# Designing a minibinder for a DUF3846 protein

The target is a DUF3846 domain-containing protein from Lachnospiraceae.

Target sequence: MAKTIKVTTDNKISIVDVRFGDYKAVQAAIGGMIEPVKTQRMWDYFHRPMLMLVDEEGHIKRLPLNRTGSWMYGADKHGCPIAGDFILAVPTHEDFAAPPVAELESIKARLILDFDLEEVADNE

Starting binder: SNRRERRRERRRLFFEFMDLLDEYLELYRELLERSGGDDEIDEILRALQREVMGYYGSVIDDGDDLEAQAEANDWLEEQIERLRELLAQ

Backbone model:
């Protein structure tokens, strides 16, 4: 069972268990069909390749907007926000995988400070 | 530095705009449901979201400063108050 960071539309952050080798488990973690999002802003922010995994149909479902994800996506420049929760992943040759577990606590701490997020219990 | 402070303030104003947009769309959805147009609500909300974000992008692109972004936030607050008045009827 791998671990990653989840950021919710009500601005909460946690480290969650996700079985990245099982697409249905990843879908369950985000609540829908997976859309991987990679932007230059995320590369600059994380200093490495990083993906947000989001619900492909978040807008169709009228999910609340995710301001952290929207900023990572660049919505302040192109006008297209992100709806729904997201989890972080790293790209692989043909797919995506969990970020290195050793990096997760420092990434979480940085995101809390930069995006005014509320830390909640991990593995919830 | 002054560059770091501008980045933080720009992000803060964007967060404020996003919170306001979420509230605006929620209120607009409530008005549409009162009108009974269930089959079209998703299309209307998506079009409205694009329109509000397009207005915001136009204001920011022209001004390119924090005042332009703050003005866009103020405009959206006015739209929210208008919707609240309509819902109170």
């Amino acid at each position: 069972m791998a671990k990653t960071i989840k950021v919710t539309t009500d601005n909460k952050i946690s480290i969650v268990d996700v079985r990245f080798g099982d697409y249905k488990a990843v879908q369950a973690a985000i609540g829908g069909m997976i859309e991987p999002v990679k932007t230059q802003r995320m590369w600059d922010y994380f200093h490495r390749p990083m993906l947000m995994l989001v619900d492909e149909e978040g807008h169709i479902k009228r999910l609340p907007l995710n301001r952290t994800g929207s900023w990572m996506y660049g919505a302040d420049k192109h006008g297209c926000p992100i709806a729904g929760d997201f989890i972080l992943a790293v790209p692989t040759h043909e797919d995506f995988a969990a970020p290195p577990v050793a990096e997760l606590e420092s990434i979480k701490a940085r995101l809390i400070l930069d995006f005014d997020l509320e830390e909640v219990a991990d593995n919830e | 530095s002054n560059r770091r402070e501008r980045r933080r303030e720009r992000r803060r104003l964007f967060f404020e705009f996003m919170d306001l947009l979420d509230e605006y769309l929620e209120l607009y959805r409530e008005l549409l449901e009162r009108s009974g147009g269930d089959d079209e609500i998703d299309e209307i909300l998506r079009a409205l979201q694009r329109e509000v974000m397009g207005y915001y992008g136009s204001v920011i692109d022209d001004g390119d400063d924090l005042e332009a972004q703050a003005e866009a936030n103020d405009w959206l607050e006015e739209q929210i108050e208008r919707l609240r008045e309509l819902l109170a009827q």

Every structure and every effect on binding described here comes from computer prediction, not from measurement.

## Helix 1 and the surface around target Arg67

What does Phe17→Trp + Met18→Ile do to the starting binder? Phe17 has no steady contact with the target, while Met18 rests against target Leu65, Arg67, Ser70 and Pro81.

Prediction: a gain, and this mutant becomes the current lead. Ile18 keeps all of those partners except Pro81, and Trp17 makes no steady contact. A stiffer, branched side chain may suit position 18, though either change could be responsible.

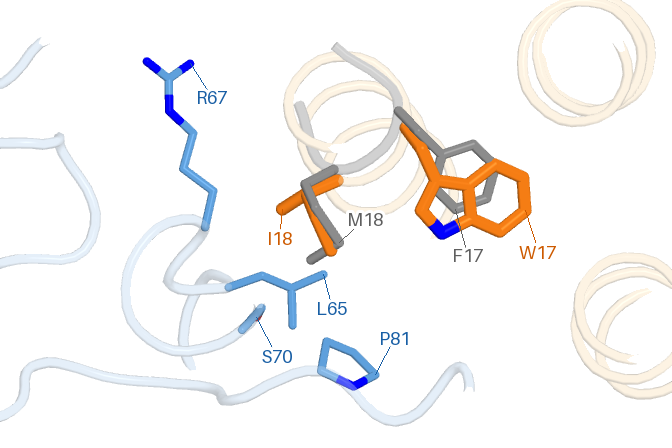
Met18→Ile + Phe17→Trp with target Leu65, Arg67, Ser70 and Pro81, showing old side chains in gray, new ones in orange and target residues in blue. Here and below, any dashes link polar atoms that lie close in one sampled model; the discussion ignores those that don't recur across predictions.

How does Phe15→Arg + Asp19→Gln fare? Phe15 lies against target Arg67 and Phe115, and Asp19 forms a salt bridge with the same arginine.

Prediction: a large loss. The binder can no longer be placed with confidence. Adding a positive charge near target Arg67 while removing its acidic partner probably makes the two surfaces a poor match.

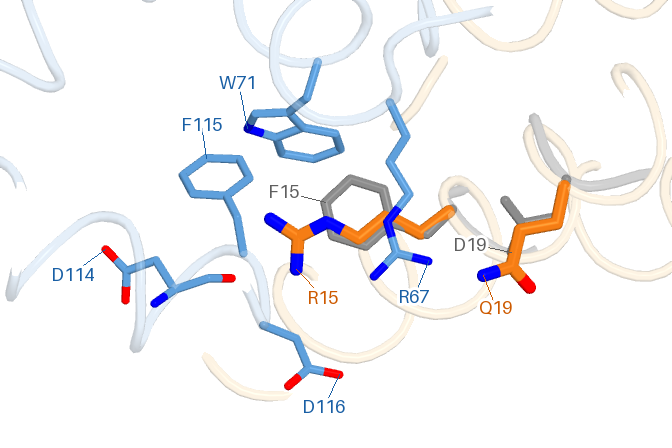
Phe15→Arg + Asp19→Gln, laid onto the earlier pose, with target Arg67, Trp71, Asp114, Phe115 and Asp116.

What about Arg7→Lys + Phe15→Tyr? Arg7 has no lasting target contact, and Phe15 again starts against target Arg67 and Phe115.

Prediction: the loss is large, with no reliable binding position. Tyrosine's hydroxyl may be hard to accommodate in a spot that favors nonpolar contact, but a role for Lys7 cannot be excluded.

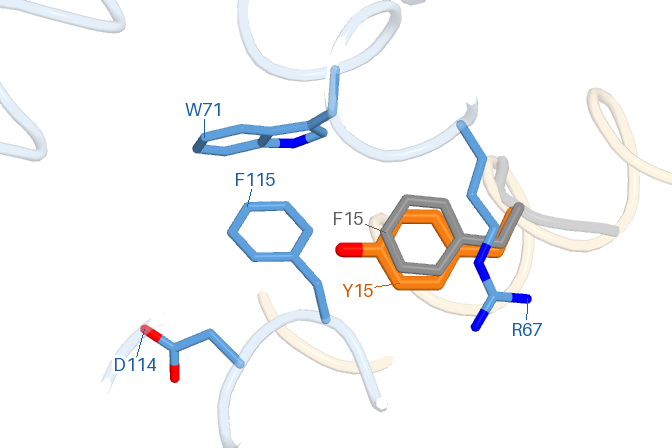
Phe15→Tyr with target Arg67, Trp71, Asp114 and Phe115.

## Along helix 1, from target Arg62 to Phe115

What follows from Arg29→Tyr + Asp61→Ser? Arg29 leans on target Arg62, while Asp61, on helix 2, has no steady partner on the target.

Prediction: a gain, so both changes join the lead. Tyr29 still touches target Arg62, and Ser61 forms no stable contact. Replacing a like charge with an aromatic ring plausibly suits the arginine, although Ser61 may contribute too.

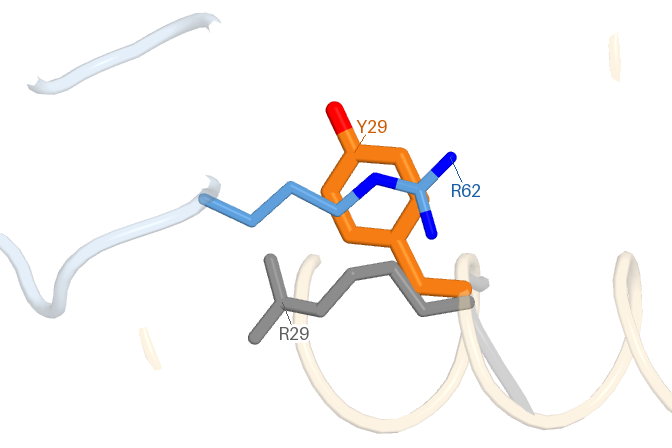
Arg29→Tyr with target Arg62.

How does the lead respond to Asp22→Glu + Tyr29→Glu? Asp22 touches target Pro64 and Leu65 and hydrogen-bonds to the backbone of Leu65. Tyr29 sits against target Arg62.

Prediction: a large loss. Glu29 adds a salt bridge with target Arg62, and Glu22 keeps the hydrogen bond and the Pro64 contact. However, Glu22 no longer packs against Leu65, and binder Asp19 loses its salt bridge to target Arg67. The longer side chain at 22 may disturb the fit by more than a new charge pair can repay.

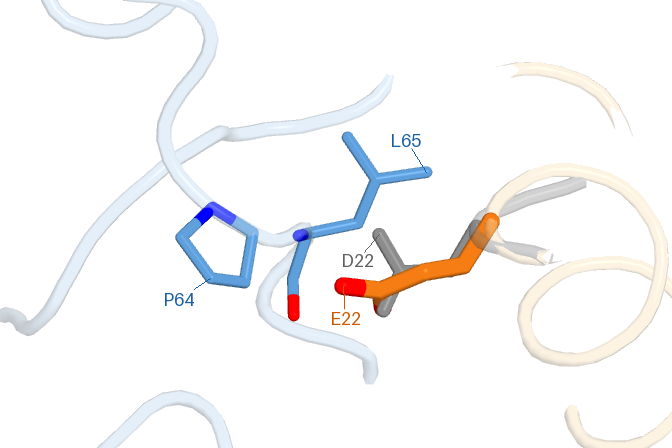
Asp22→Glu with target Pro64 and Leu65.

What happens with Arg11→Lys + Leu25→Asp? In the current lead, Arg11 rests on target Trp71, and Leu25 just grazes target Leu65.

Prediction: a loss. Lys11 touches target Trp71 and Phe115 and hydrogen-bonds to the backbone of Asp114, while Asp25 has no steady contact. Binder Tyr56 also picks up target Pro81. These added contacts do not explain the result, and the cost may lie in giving up arginine's flat head group or in placing a charge near target Leu65.

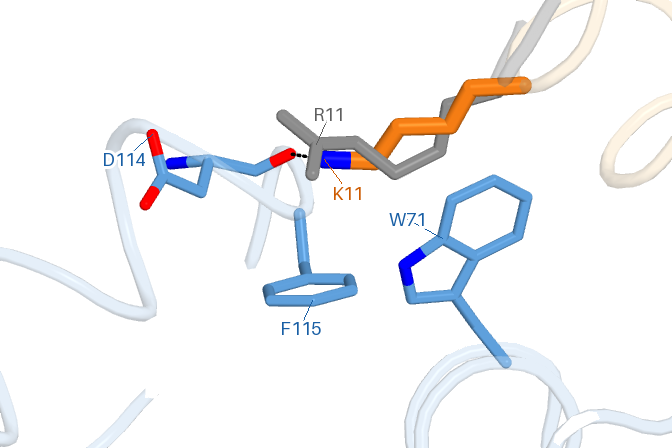
Arg11→Lys with target Trp71, Asp114 and Phe115.

What does Phe15→Leu do on its own? The phenylalanine's partners are target Arg67 and Phe115.

Prediction: a gain, making this the new lead. Leu15 retains both partners, and binder Asp19 now packs against target Arg67. Leucine probably supplies the nonpolar contact with less bulk, letting its neighbors settle closer.

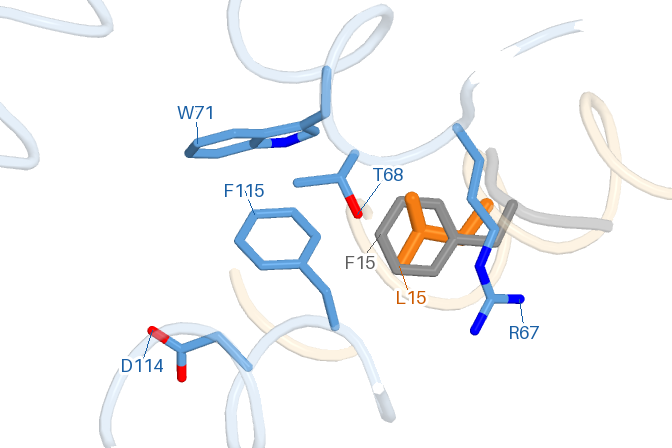
Phe15→Leu with target Arg67, Thr68, Trp71, Asp114 and Phe115.

## Helix 2 and the edges of the interface

What comes of Leu48→Asn + Tyr55→Glu? Neither of these helix 2 residues makes steady contact with the target.

Prediction: a gain, and both are carried forward. The new side chains also stay clear of the target, but binder Tyr56 gains a contact with target Pro81. Any benefit is presumably indirect, perhaps through the way helix 2 sits.

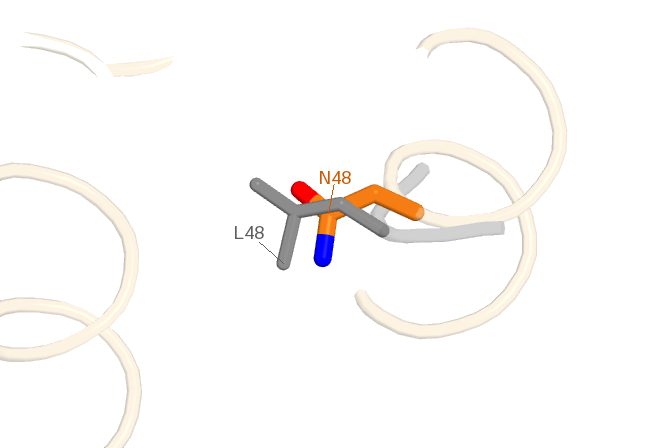
Leu48→Asn, with no target residue close enough to be drawn.

How does Ile60→Met turn out? Ile60 nestles against target Asp76 and Lys77.

Prediction: a loss. Met60 keeps target Asp76 but trades Lys77 for Gly79. Binder Tyr56 loses both its hydrogen bond to the backbone of target Ala75 and its contact with Pro81. The longer, unbranched side chain seems to unsettle this corner of the interface.

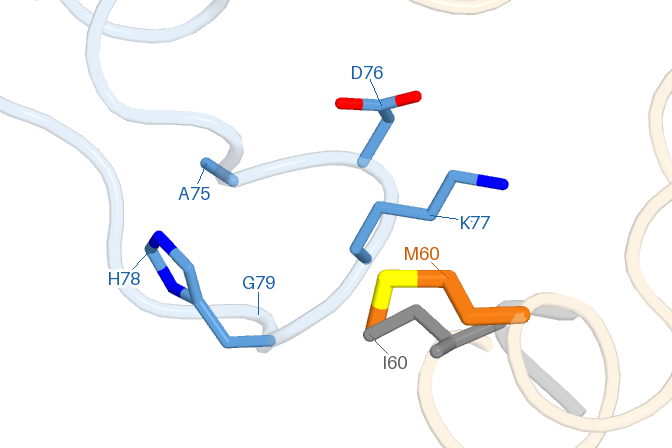
Ile60→Met with target Ala75, Asp76, Lys77, His78 and Gly79.

What is the effect of Leu25→Gln? Back on helix 1, Leu25 only brushes target Leu65.

Prediction: essentially no change, so the lead keeps leucine. Gln25 makes the same glancing contact, which suggests that this edge position can take a neutral polar side chain.

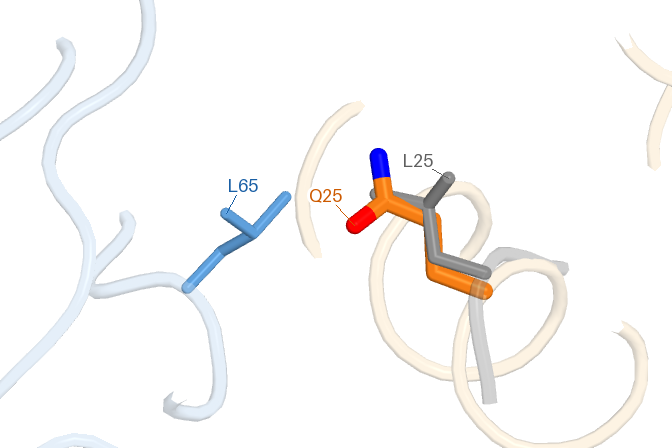
Leu25→Gln with target Leu65.

What about Tyr56→Thr + Ile60→Met? Tyr56 hydrogen-bonds to the backbone of target Ala75 and lies against Gly79 and Pro81. Ile60 touches target Asp76 and Lys77.

Prediction: this pair gives a loss. Thr56 scarcely reaches target Gly79, and Met60 holds only Asp76. Threonine looks too short to replace the tyrosine, but Met60 is unfavorable by itself, so the threonine's share is uncertain.

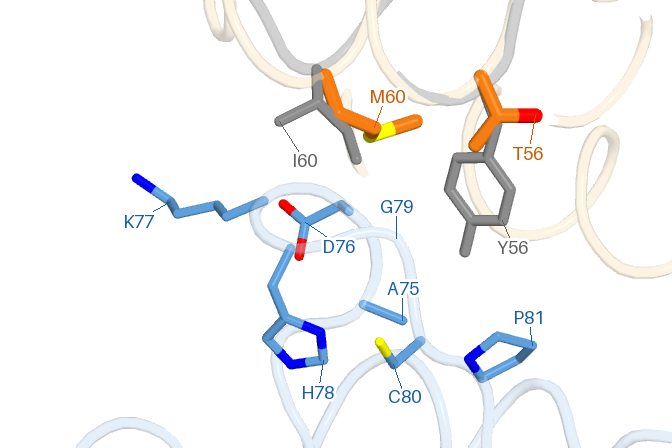
Ile60→Met + Tyr56→Thr with target Ala75, Asp76, Lys77, His78, Gly79, Cys80 and Pro81.

## Across both sides of the interface

How does Leu15→Lys + Tyr29→Phe compare with the lead? Leu15 contacts target Arg67 and Phe115, and Tyr29 contacts target Arg62.

Prediction: a large loss. The binder adopts a different pose, in which Lys15 forms a salt bridge with target Asp116 and Phe29 lands on target Leu65. Lysine's charge is a likely cause, since the original pose would put it next to target Arg67.

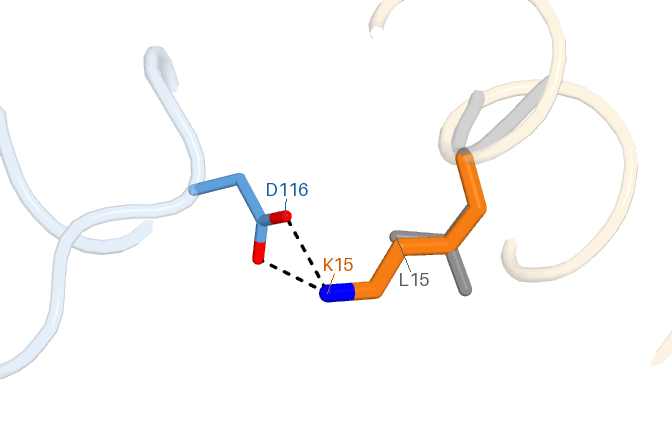
Leu15→Lys with target Asp116, the old binder laid onto the new pose.

What does Ile60→Met + Gln69→Tyr bring? Ile60 sits on target Asp76 and Lys77, while Gln69, on helix 3, has no steady target contact.

Prediction: a loss. Met60 touches target Asp76 and Gly79, Tyr69 only skims Asp76, and binder Tyr56 loses target Pro81. This resembles Met60 alone, so the added ring apparently cannot compensate.

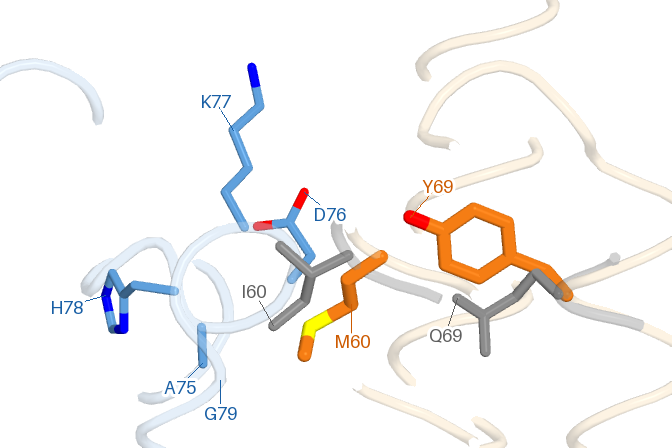
Ile60→Met + Gln69→Tyr with target Ala75, Asp76, Lys77, His78 and Gly79.

What happens with Gly57→Thr? Gly57 follows Tyr56 on helix 2 and has no steady contact with the target.

Prediction: a loss. Thr57 forms no stable contact either, so the interface offers no direct explanation. A branched side chain might crowd the binder's own helices.

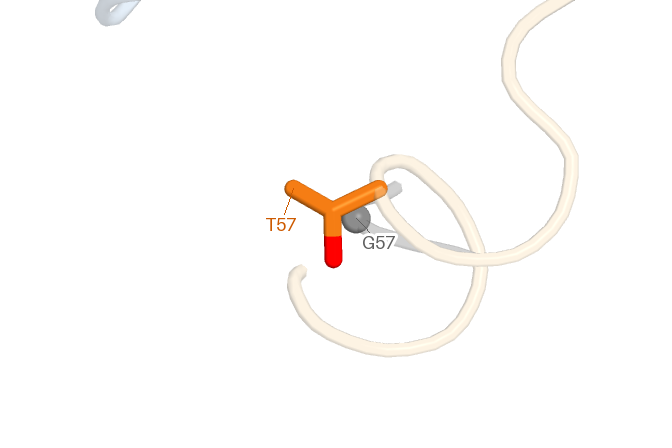
Gly57→Thr, with no target residue near enough to be shown.

How does Leu15→Lys behave alone? The leucine it replaces rests against target Arg67 and Phe115.

Prediction: the result is a large loss. The pose shifts, and Lys15 hydrogen-bonds to the backbone of target Leu113. This one change is enough to displace the binder, supporting the idea that the site needs a nonpolar side chain.

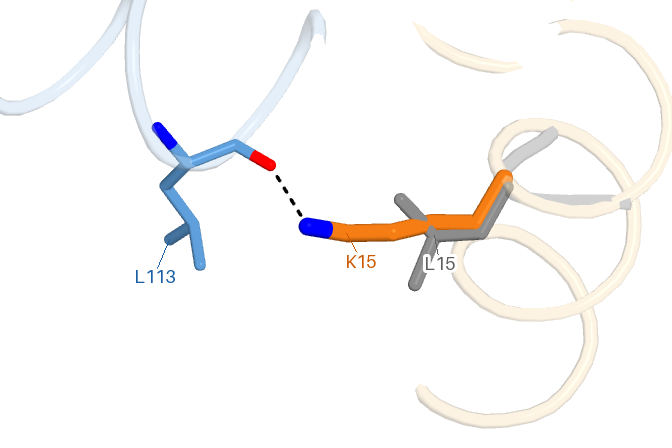
Leu15→Lys with target Leu113, the old binder laid onto the new pose.

What does Leu15→Glu + Ile60→Val do? Leu15 touches target Arg67 and Phe115, and Ile60 touches target Asp76 and Lys77.

Prediction: a large loss. Val60 keeps both partners, whereas Glu15 loses target Phe115 and touches Arg67 without forming a salt bridge. Binder Arg11 loses its packing and salt bridge with target Asp114. Binder Leu25 settles onto target Leu65 and Arg10 moves away from the like charge of target Arg41, but neither shift rescues the mutant. Glu15 is the likelier cause, suggesting that a negative charge is also unwelcome here.

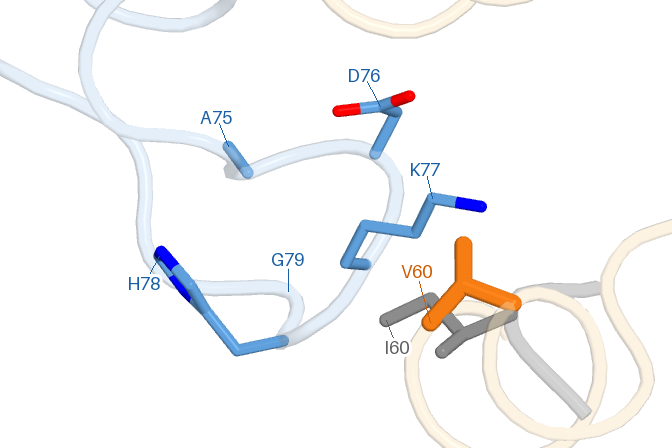
Ile60→Val with target Ala75, Asp76, Lys77, His78 and Gly79.

## What this target wants from a binder

The best design carries Phe15→Leu + Phe17→Trp + Met18→Ile + Arg29→Tyr + Leu48→Asn + Tyr55→Glu + Asp61→Ser. It shows a large predicted gain over the start, with a confidently modelled interface.

Best binder: SNRRERRRERRRLFLEWIDLLDEYLELYYELLERSGGDDEIDEILRANQREVMGEYGSVISDGDDLEAQAEANDWLEEQIERLRELLAQ

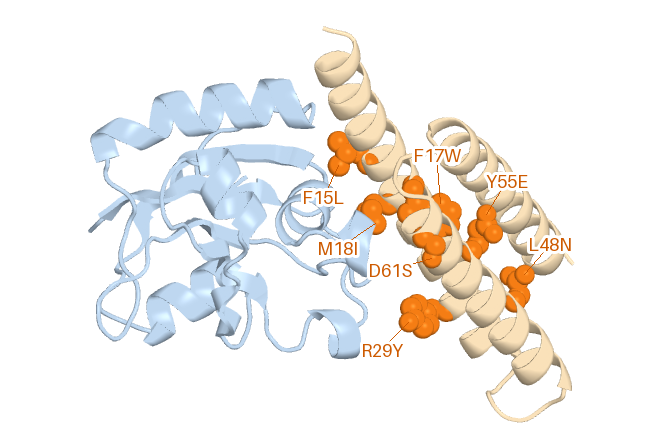
The final complex, with the target in pale blue, the binder in pale orange and side chains that differ from the start as orange spheres.

The predictions favor a nonpolar stripe along helix 1. Binder Phe14 covers target Ser70, Trp71, Ala75 and Asp76, Leu15 meets Arg67 and Phe115, and Ile18 and Leu21 meet Leu65. Position 15 appears especially selective: leucine beats phenylalanine, and every mutant with a charged side chain or tyrosine there shows a large predicted loss.

Charged residues flank the stripe. Binder Arg10, Arg11 and Asp19 form salt bridges with target Asp76, Asp114 and Arg67, respectively, and the short Asp22 hydrogen-bonds to the backbone of target Leu65. The predictions lean toward keeping these, with tyrosine at 29 against target Arg62, although Arg10 is untested and the others are changed only in pairs.

On helix 2, the favored arrangement has the long aromatic Tyr56 reaching target Ala75, Gly79 and Pro81, glycine at 57, and the branched Ile60 against target Asp76 and Lys77. The predictions argue against threonine at 57, methionine at 60, and new salt bridges that come at the expense of existing packing.